Mutating a minibinder against PagP

A tyrosine sits among aromatic and aliphatic neighbours on a strand of the target, the lipid A acyltransferase PagP, a barrel-shaped enzyme of the bacterial outer membrane. The starting binder, 63 residues long, laid two helices across this surface and ended in an acidic tail. All structures and binding effects here came from computation, and none was measured.

Target sequence: MNRYLLTTLSAPLLALFFSFSLQAAMLSQEIKSGWDTFTGNVQQTWQQPDAIDVYVPAITWHNRWTYDEEHIHRYNERPWGAGGGVSRYDEKGNWHGLYLMAFKDSFNKWEPFGGYGWEATWRPLQDQNFHYGLGYTAGVTARHNWGYYPVPAILPLASIGYGSLNFQMTYIPGTYNNGNVYFAWLRWQF

Starting binder: QEEEERRRLALVAAAGVEFLLSLFGEVEDSDDKEAAVARMFPAIAFQQEIIRQLFDDDDDDDF

Structure prediction before any mutation:
């Protein structure tokens, strides 16, 4: 039995495991802390909203310069549907929203899209009605042509608004026949 | 080998989503709006680039 070899290798391996375990625990704690803050903001938006929002799709545009004729002909670029949600402005004046939208997809099937949105919001004018925001949305969609499997999406958001009326948009970059979609909607706060 | 790279990208993408949401929680808590956006958008762009590479040959992009 090679006891000295086992002892010699075990000590360095244990030191490596301790160091790795400490680093993993610290990283896990930081991720858990950020995650708890994120989920708390989502929960507060659901439990303590300031407004009810209505979403009306306005523009969906697949860049015809990156799609061939077959793909463009197959897709509907005039979405119709509606969405609703709740929202709040926090003490920093930033926007938080929870939404659920349903629209007819390219195959005339209802496609749900639900999620959470956040925007840093600026009000540069004295009357405080004009505002613009930059942020993100994190949501889930399911499509008929994917067998209705949930697909997470994290997309940038930008908005411009006056009072209760907002024009909000996202952009999905892509490649040939994939992505390069501009999607914009109107949002009314009640 | 190409399939292995796609599996690596998918694992990175999944881990990236969880990390991004935790980062968003931190950023949303910040008093500095400009710093919050400046930290957030590069992380979103990086994640979108990873996802784009995963679906480079996909011929369906409808959300």
């Amino acid at each position: 039995m090679n006891r000295y070899l086992l002892t010699t290798l075990s000590a360095p391996l244990l030191a490596l495991f301790f160091s790795f375990s400490l680093q993993a625990a610290m990283l896990s704690q930081e991720i858990k802390s950020g995650w708890d803050t994120f989920t708390g903001n989502v929960q507060q938006t659901w439990q303590q909203p300031d407004a009810i929002d209505v979403y009306v799709p306005a523009i969906t545009w697949h860049n015809r310069w990156t799609y061939d004729e077959e793909h463009i002909h197959r897709y509907n670029e005039r979405p119709w549907g509606a969405g609703g949600g709740v929202s709040r402005y926090d003490e920093k004046g930033n926007w938080h929203g929870l939404y659920l939208m349903a629209f007819k997809d390219s195959f005339n099937k209802w496609e749900p899209f639900g999620g959470y949105g956040w925007e840093a919001t600026w009000r540069p004018l004295q009357d405080q009605n004009f505002h613009y925001g930059l942020g993100y949305t994190a949501g889930v969609t399911a499509r008929h042509n994917w067998g209705y499997y949930p697909v997470p999406a994290i997309l940038p958001l930008a908005s411009i608004g006056y009072g209760s009326l907002n024009f909000q948009m996202t952009y999905i970059p892509g490649t040939y026949n994939n992505g390069n979609v501009y999607f914009a909607w109107l949002r009314w706060q009640f | 080998q190409e399939e292995e790279e796609r599996r690596r990208l998918a694992l990175v993408a999944a881990a990236g989503v969880e990390f991004l949401l935790s980062l968003f929680g931190e950023v949303e808590d910040s008093d500095d709006k400009e710093a919050a956006v400046a930290r957030m958008f590069p992380a979103i762009a990086f994640q979108q680039e990873i996802i784009r590479q995963l679906f480079d040959d996909d011929d369906d992009d409808d959300f």

That tyrosine, target Y136, met binder F24 and E28 from the first helix and M40 from the second. Each design was made by mutating the best binder so far, called the template, and was compared with it.

The predicted affinity class for F24W/A36L was severely compromised. Binder F24, in the first helix, had rested against target Y136 and I154. The larger tryptophan kept Y136 but left I154 for T37, F38 and W118, while binder E28 lost its hydrogen bond to target Y116. L36, in the second helix, found no lasting partner. The indole may have crowded the site, though either mutation could have been responsible.

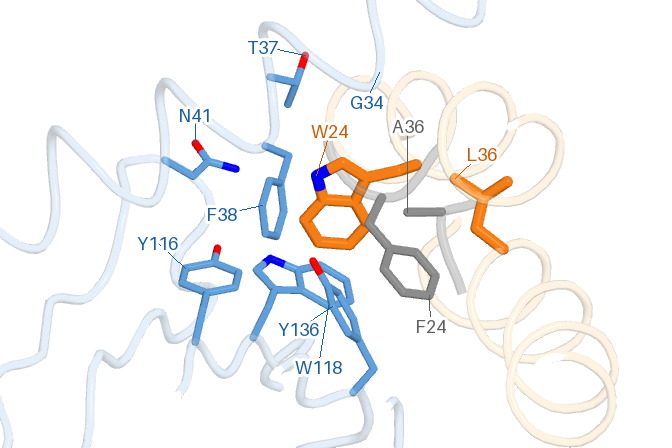
F24W/A36L near target F38, W118 and Y136, with old side chains gray, new ones orange and target residues blue. The close-ups each come from a single predicted structure, whose polar contacts are dashed; the discussion ignores those that don't recur across predictions.

Modelled binding affinity following G25Y/M40Y turned out far lower. Binder G25 had grazed target G34, T37 and F38, and M40 had lain against W118, G135 and Y136. The mutant could not be placed reliably, so its contacts were unknown. Rigid rings may not have fitted where a glycine and a flexible methionine had been.

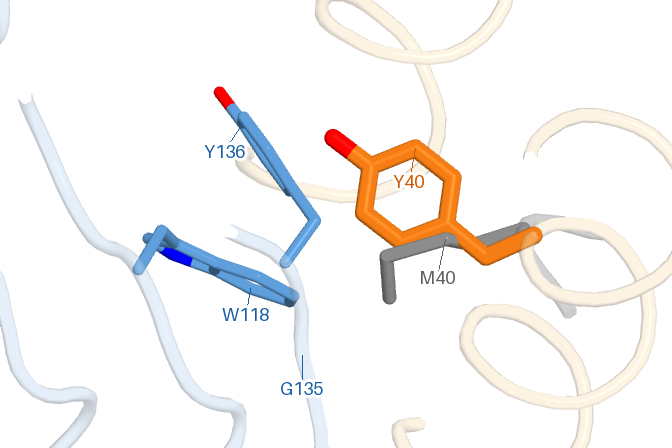
M40Y with target W118, G135 and Y136.

Should the binder carry E28R/D59H, its affinity was predicted to fall steeply. Binder E28 had hydrogen-bonded to target N41, Y116 and Y136, whereas D59, in the tail, only brushed H71, Y75 and N177. Again no trustworthy complex emerged. Arginine cannot accept hydrogen bonds as a carboxylate does, which made E28R the likelier cause.

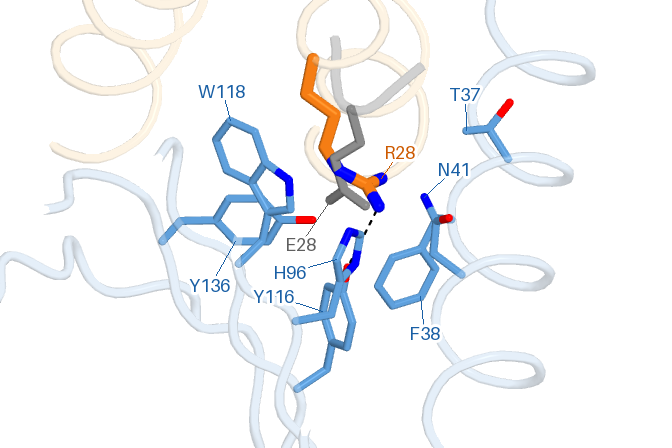
E28R with target N41, Y116, W118 and Y136.

For V37M/D60T/F63N, the computed affinity class was essentially unaltered. In the second helix, M37 kept the valine's contact with target L134 and extended to W118 and A120. In the tail, T60 gave up hydrogen bonds to target Y75 and N145, and N63 let go of I172. Gains and losses may have cancelled, or the tail contributed little in this form. The template was kept.

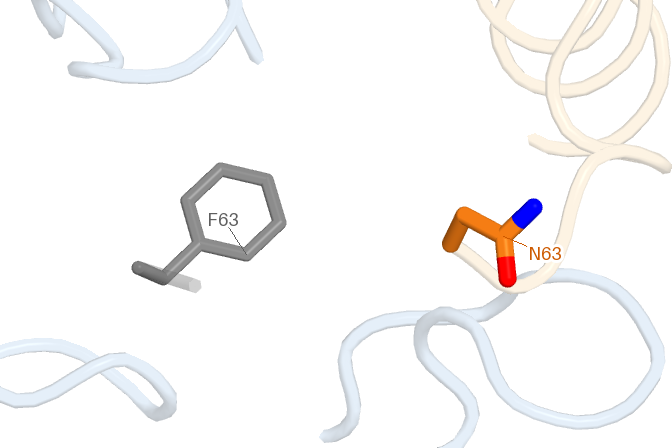
F63N, with the old binder overlaid on the new pose and no target residue near enough to draw.

Predicted affinity following S22D/E28Q/D61N was about unchanged, so the template stayed. The binder shifted, with D22 hydrogen-bonding to the backbone of target G34 and W35, and N61 moving from target N178 and G179 to W146. Binder Q28 lost target N41 but still bonded to Y116 and Y136. An amide can accept hydrogen bonds too, which suggested that the negative charge was dispensable.

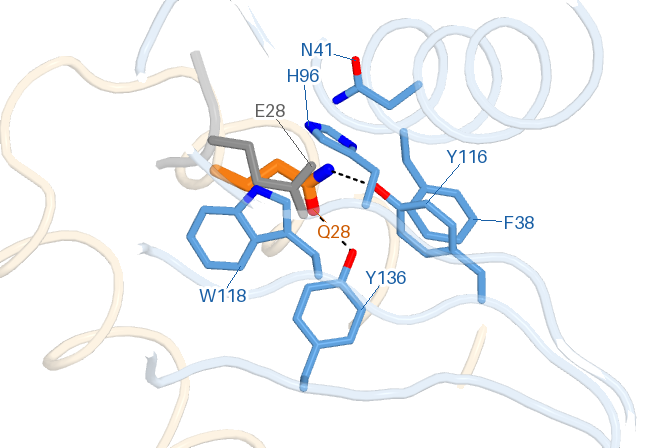
E28Q with target N41, Y116 and Y136.

With A14F/E18A in the binder, affinity was expected to rise. In the first helix, A14 had made no stable contact, but phenylalanine reached target V140 and P152. A18 settled against target W35, which the glutamate had only skimmed. Binder R6, A10 and A13 also engaged target W146, Y149 and P152, although L21 and E28 lost some packing. Both mutations plausibly suited these nonpolar surfaces, and the design became the template.

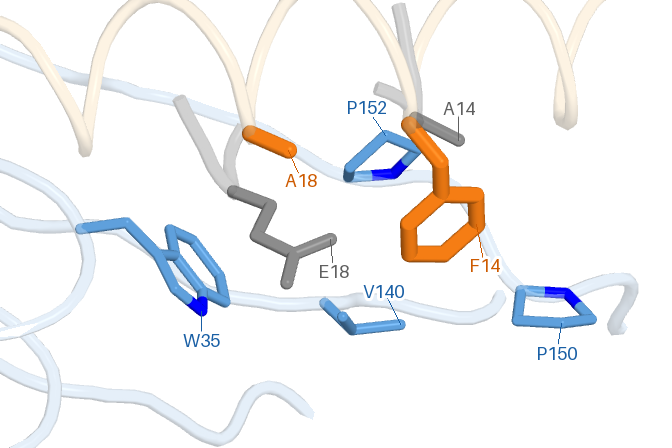
A14F/E18A with target W35, V140, P150 and P152, the old binder overlaid on the new pose.

The modelled affinity class for A36L/Q48F/D58E was heavily compromised. Binder Q48, in the second helix, had hydrogen-bonded to the backbone of target I154. Phenylalanine touched target L155, I172 and P173 but could not make that bond, and binder D29 lost its bond to target N41. L36 and E58 offered little contact. The unsatisfied backbone group was one possible cause, but A36L had now appeared in two much weaker predictions and was also suspect.

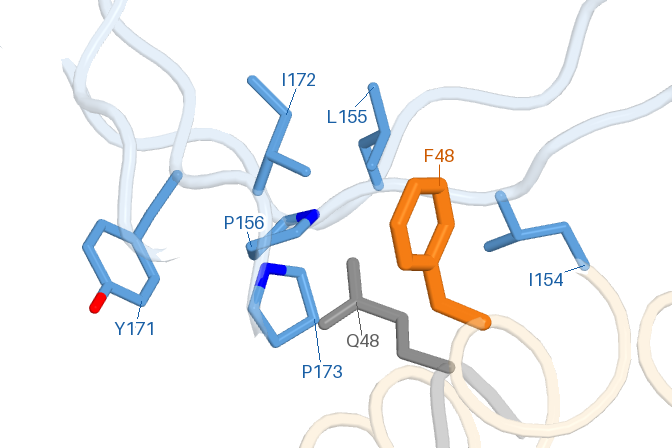
Q48F with target I154, L155, I172 and P173.

Computed affinity following V17A/D56S came out much the same. Binder V17, in the first helix, had spanned target P152 and I154, and alanine retained only P152. Tail position 56 stayed at the fringe of target N178. The valine's extra bulk seemed unnecessary, perhaps because binder L20 also covered target I154. Neither mutation was carried forward.

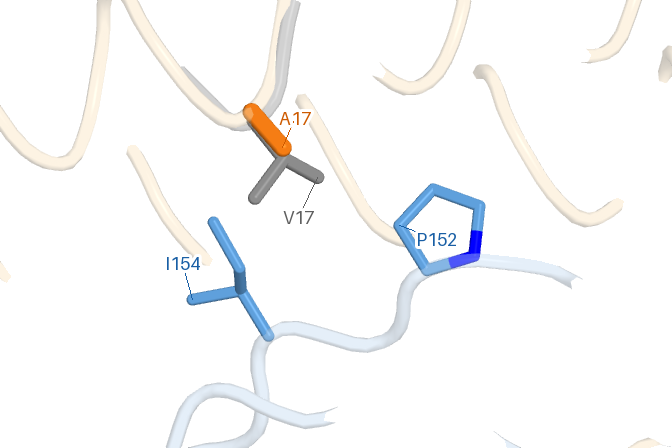
V17A with target P152 and I154.

Should the binder carry L20I/F55W, its affinity was predicted to hold steady. Isoleucine, as greasy as the leucine it replaced, stayed against target I154. At the end of the second helix, W55 exchanged the phenylalanine's partners, target W146 and V151, for R143 and I172. This looked like an even trade, and the template remained.

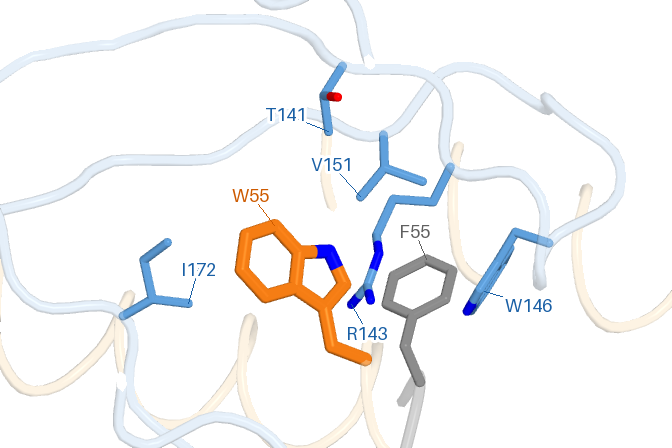
F55W with target R143, W146, V151 and I172.

For L21A/E28K, the predicted affinity class was badly compromised. Binder L21, in the first helix, had filled the space among target F38, Y136, A138 and I154, while alanine reached only F38. K28 still hydrogen-bonded to target Y116 and Y136, but neighbouring binder D29 lost target T37 and N41. The vacated hydrophobic space and the reversed charge were both credible causes.

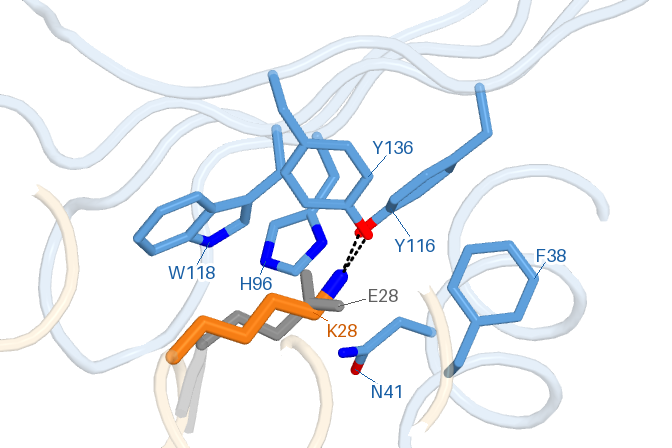
E28K with target N41, Y116, W118 and Y136.

Modelled affinity following R7E/F14G/V37L turned out lower. Binder E7 lost the arginine's contact with target Y149, and G14 lost V140 and P152. Binder R6, A10 and A13 came away too, undoing the grip of the early first helix. L37 kept target L134 and added W122. Glycine both removes the ring and destabilizes helices, so F14G probably mattered, though it was not tested alone.

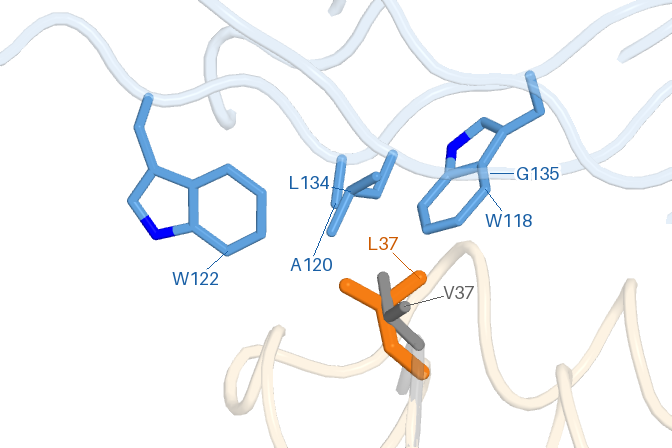
V37L with target W122 and L134.

Given F24Y/E26Y, the binder's affinity was expected to drop sharply. Y24 stayed against target Y136 and touched I154, but brought a hydroxyl into a largely nonpolar spot. Binder E26 had hydrogen-bonded to S33 and the G34 backbone in the target's helix, and tyrosine bonded to the E30 backbone instead. Binder D29 again lost target T37 and N41. These modest changes did not fully explain so large a fall.

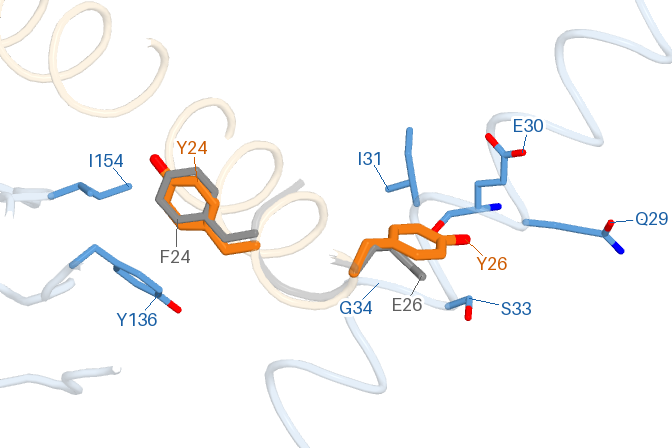
F24Y/E26Y with target E30, S33, G34, Y136 and I154.

The computed affinity class for S22E/D61E was compromised. Binder E22 touched target I31 and W35 as serine had, but placed a charge beside these nonpolar residues. In the tail, D61 had contacted target H62 and hydrogen-bonded to S106, and the longer glutamate held neither. Binder F14 also slipped off target V140. Since aspartate at 22 had been tolerated earlier in a shifted pose, charge alone was an incomplete explanation.

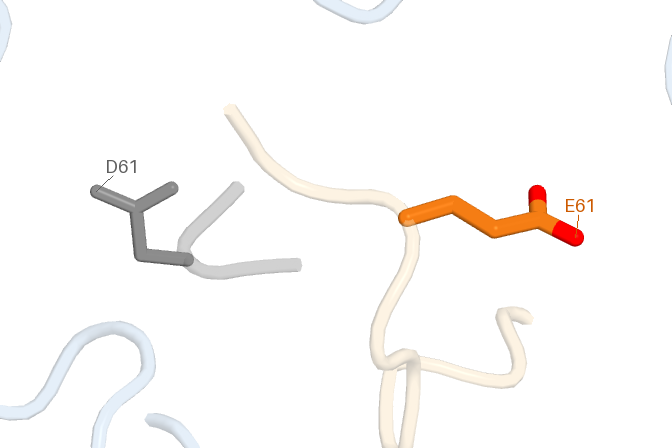
D61E, with the old binder overlaid on the new pose and no target residue within drawing range.

Predicted affinity following F24L/E28A turned out lower. L24 still met target Y136 and A28 still met W118, but alanine could not hydrogen-bond to Y116 or Y136. Further along the helix, binder A13 and F14 lost target P152 and V140, respectively. The missing hydrogen bonds seemed the readiest explanation, although losing the ring at 24 may have contributed.

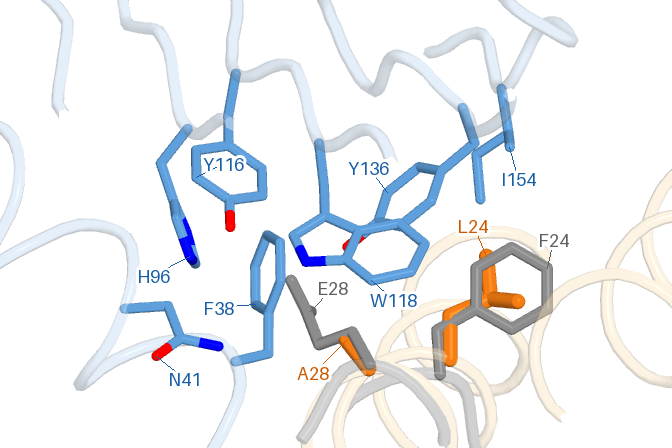
F24L/E28A with target Y116, W118 and Y136.

Should the binder carry A10N/I51M, its affinity was predicted to rise. In the first helix, N10 preserved the alanine's contact with target Y149 and added a hydrogen bond to the backbone of P150. A proline backbone offers only its carbonyl, which suits an amide donor. Position 51 had no persistent contact before or after, so the asparagine was the more probable contributor. Although binder F55 and F63 shed some contacts, this became the template.

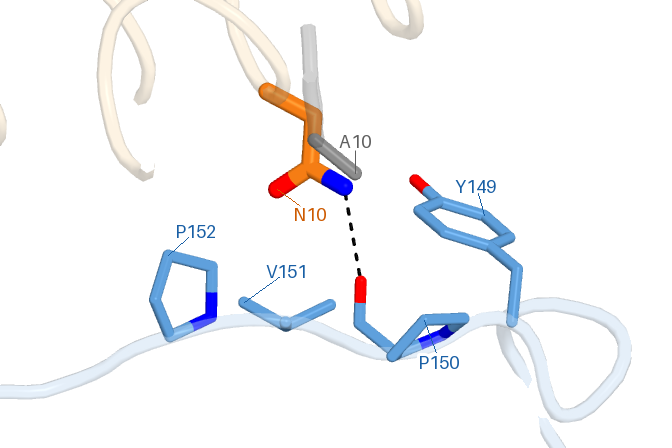
A10N with target Y149 and P150.

For D29E/D61P/D62P, the modelled affinity class was improved. At the end of the first helix, E29 kept the bonds to target N41 and K92 and added contact with T37. The two tail aspartates had no stable partners in this template. P61 now nestled against target Y75, S106 and F107, its backbone bonding to R143, and P62 lay against I172, G179 and V181. Binder M51 reached target P152, while Q48 and R52 left the target loop from P173 to T175. The prolines may have stiffened the tail and supplied nonpolar surface, but their share could not be separated from that of E29. All three were carried forward.

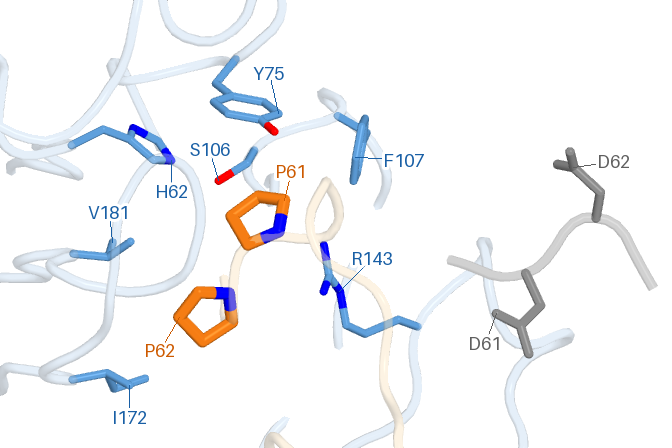
D61P/D62P with target Y75, F107, R143, I172 and V181, the old binder overlaid on the new pose.

Computed affinity following A15E/L54I came out lower. Neither position, one in each helix, held the target before or after, so direct contacts gave no explanation. Binder N10, A13 and F14 did lose their links to target P150, P152 and V140, respectively. Both replacements favor a helix less than the originals, which might have disturbed the binder indirectly.

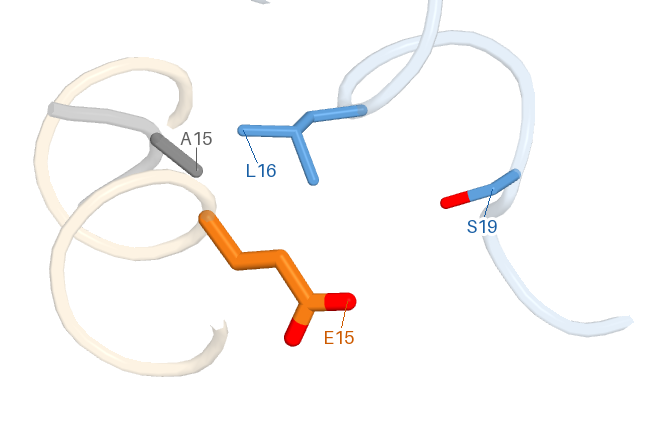
A15E with target L16 and S19.

The best design overall was therefore the template carrying A10N/A14F/E18A/D29E/I51M/D61P/D62P. It was predicted to bind far better than the starting binder, and its interface was modelled with confidence.

Final binder: QEEEERRRLNLVAFAGVAFLLSLFGEVEESDDKEAAVARMFPAIAFQQEIMRQLFDDDDDPPF

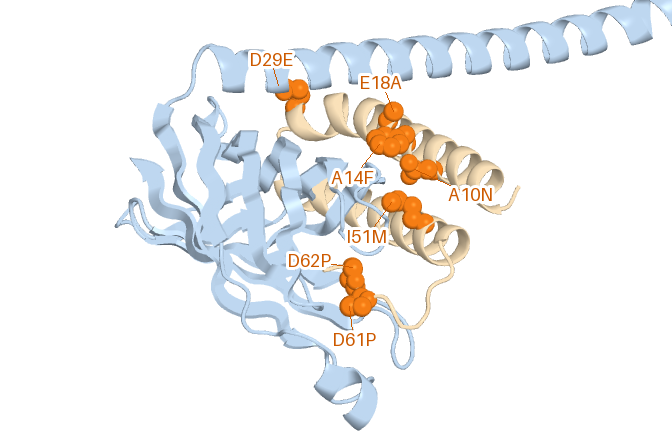
The final complex, with the target pale blue, the binder pale orange and side chains that differ from the start as orange spheres.

The predictions favored a hydrophobic core over target F38, Y136, I154 and P156, supplied by binder L21, F24, M40, F41 and I44. Beside it they favored glutamate at binder 28, or the similar glutamine, to hydrogen-bond with target Y116 and Y136, and glutamate at 29 against N41. The best design extended this with an aromatic ring at binder 14 over target V140 and P152, a small nonpolar residue at 18, and amides at 10 and 48 for the target backbone at P150 and I154. Its tail used prolines at 61 and 62 against target F107 and I172. Conservative or modest changes at binder 17, 20 and 55 were tolerated, as was methionine at 37.

Because mutations always came in groups, the cautions applied to combinations. The predictions disfavored designs with a basic residue or alanine at binder 28, with L21 or F14 cut short, with F24 replaced, with leucine at 36, or with new aromatic rings at 25, 26, 40 or 48.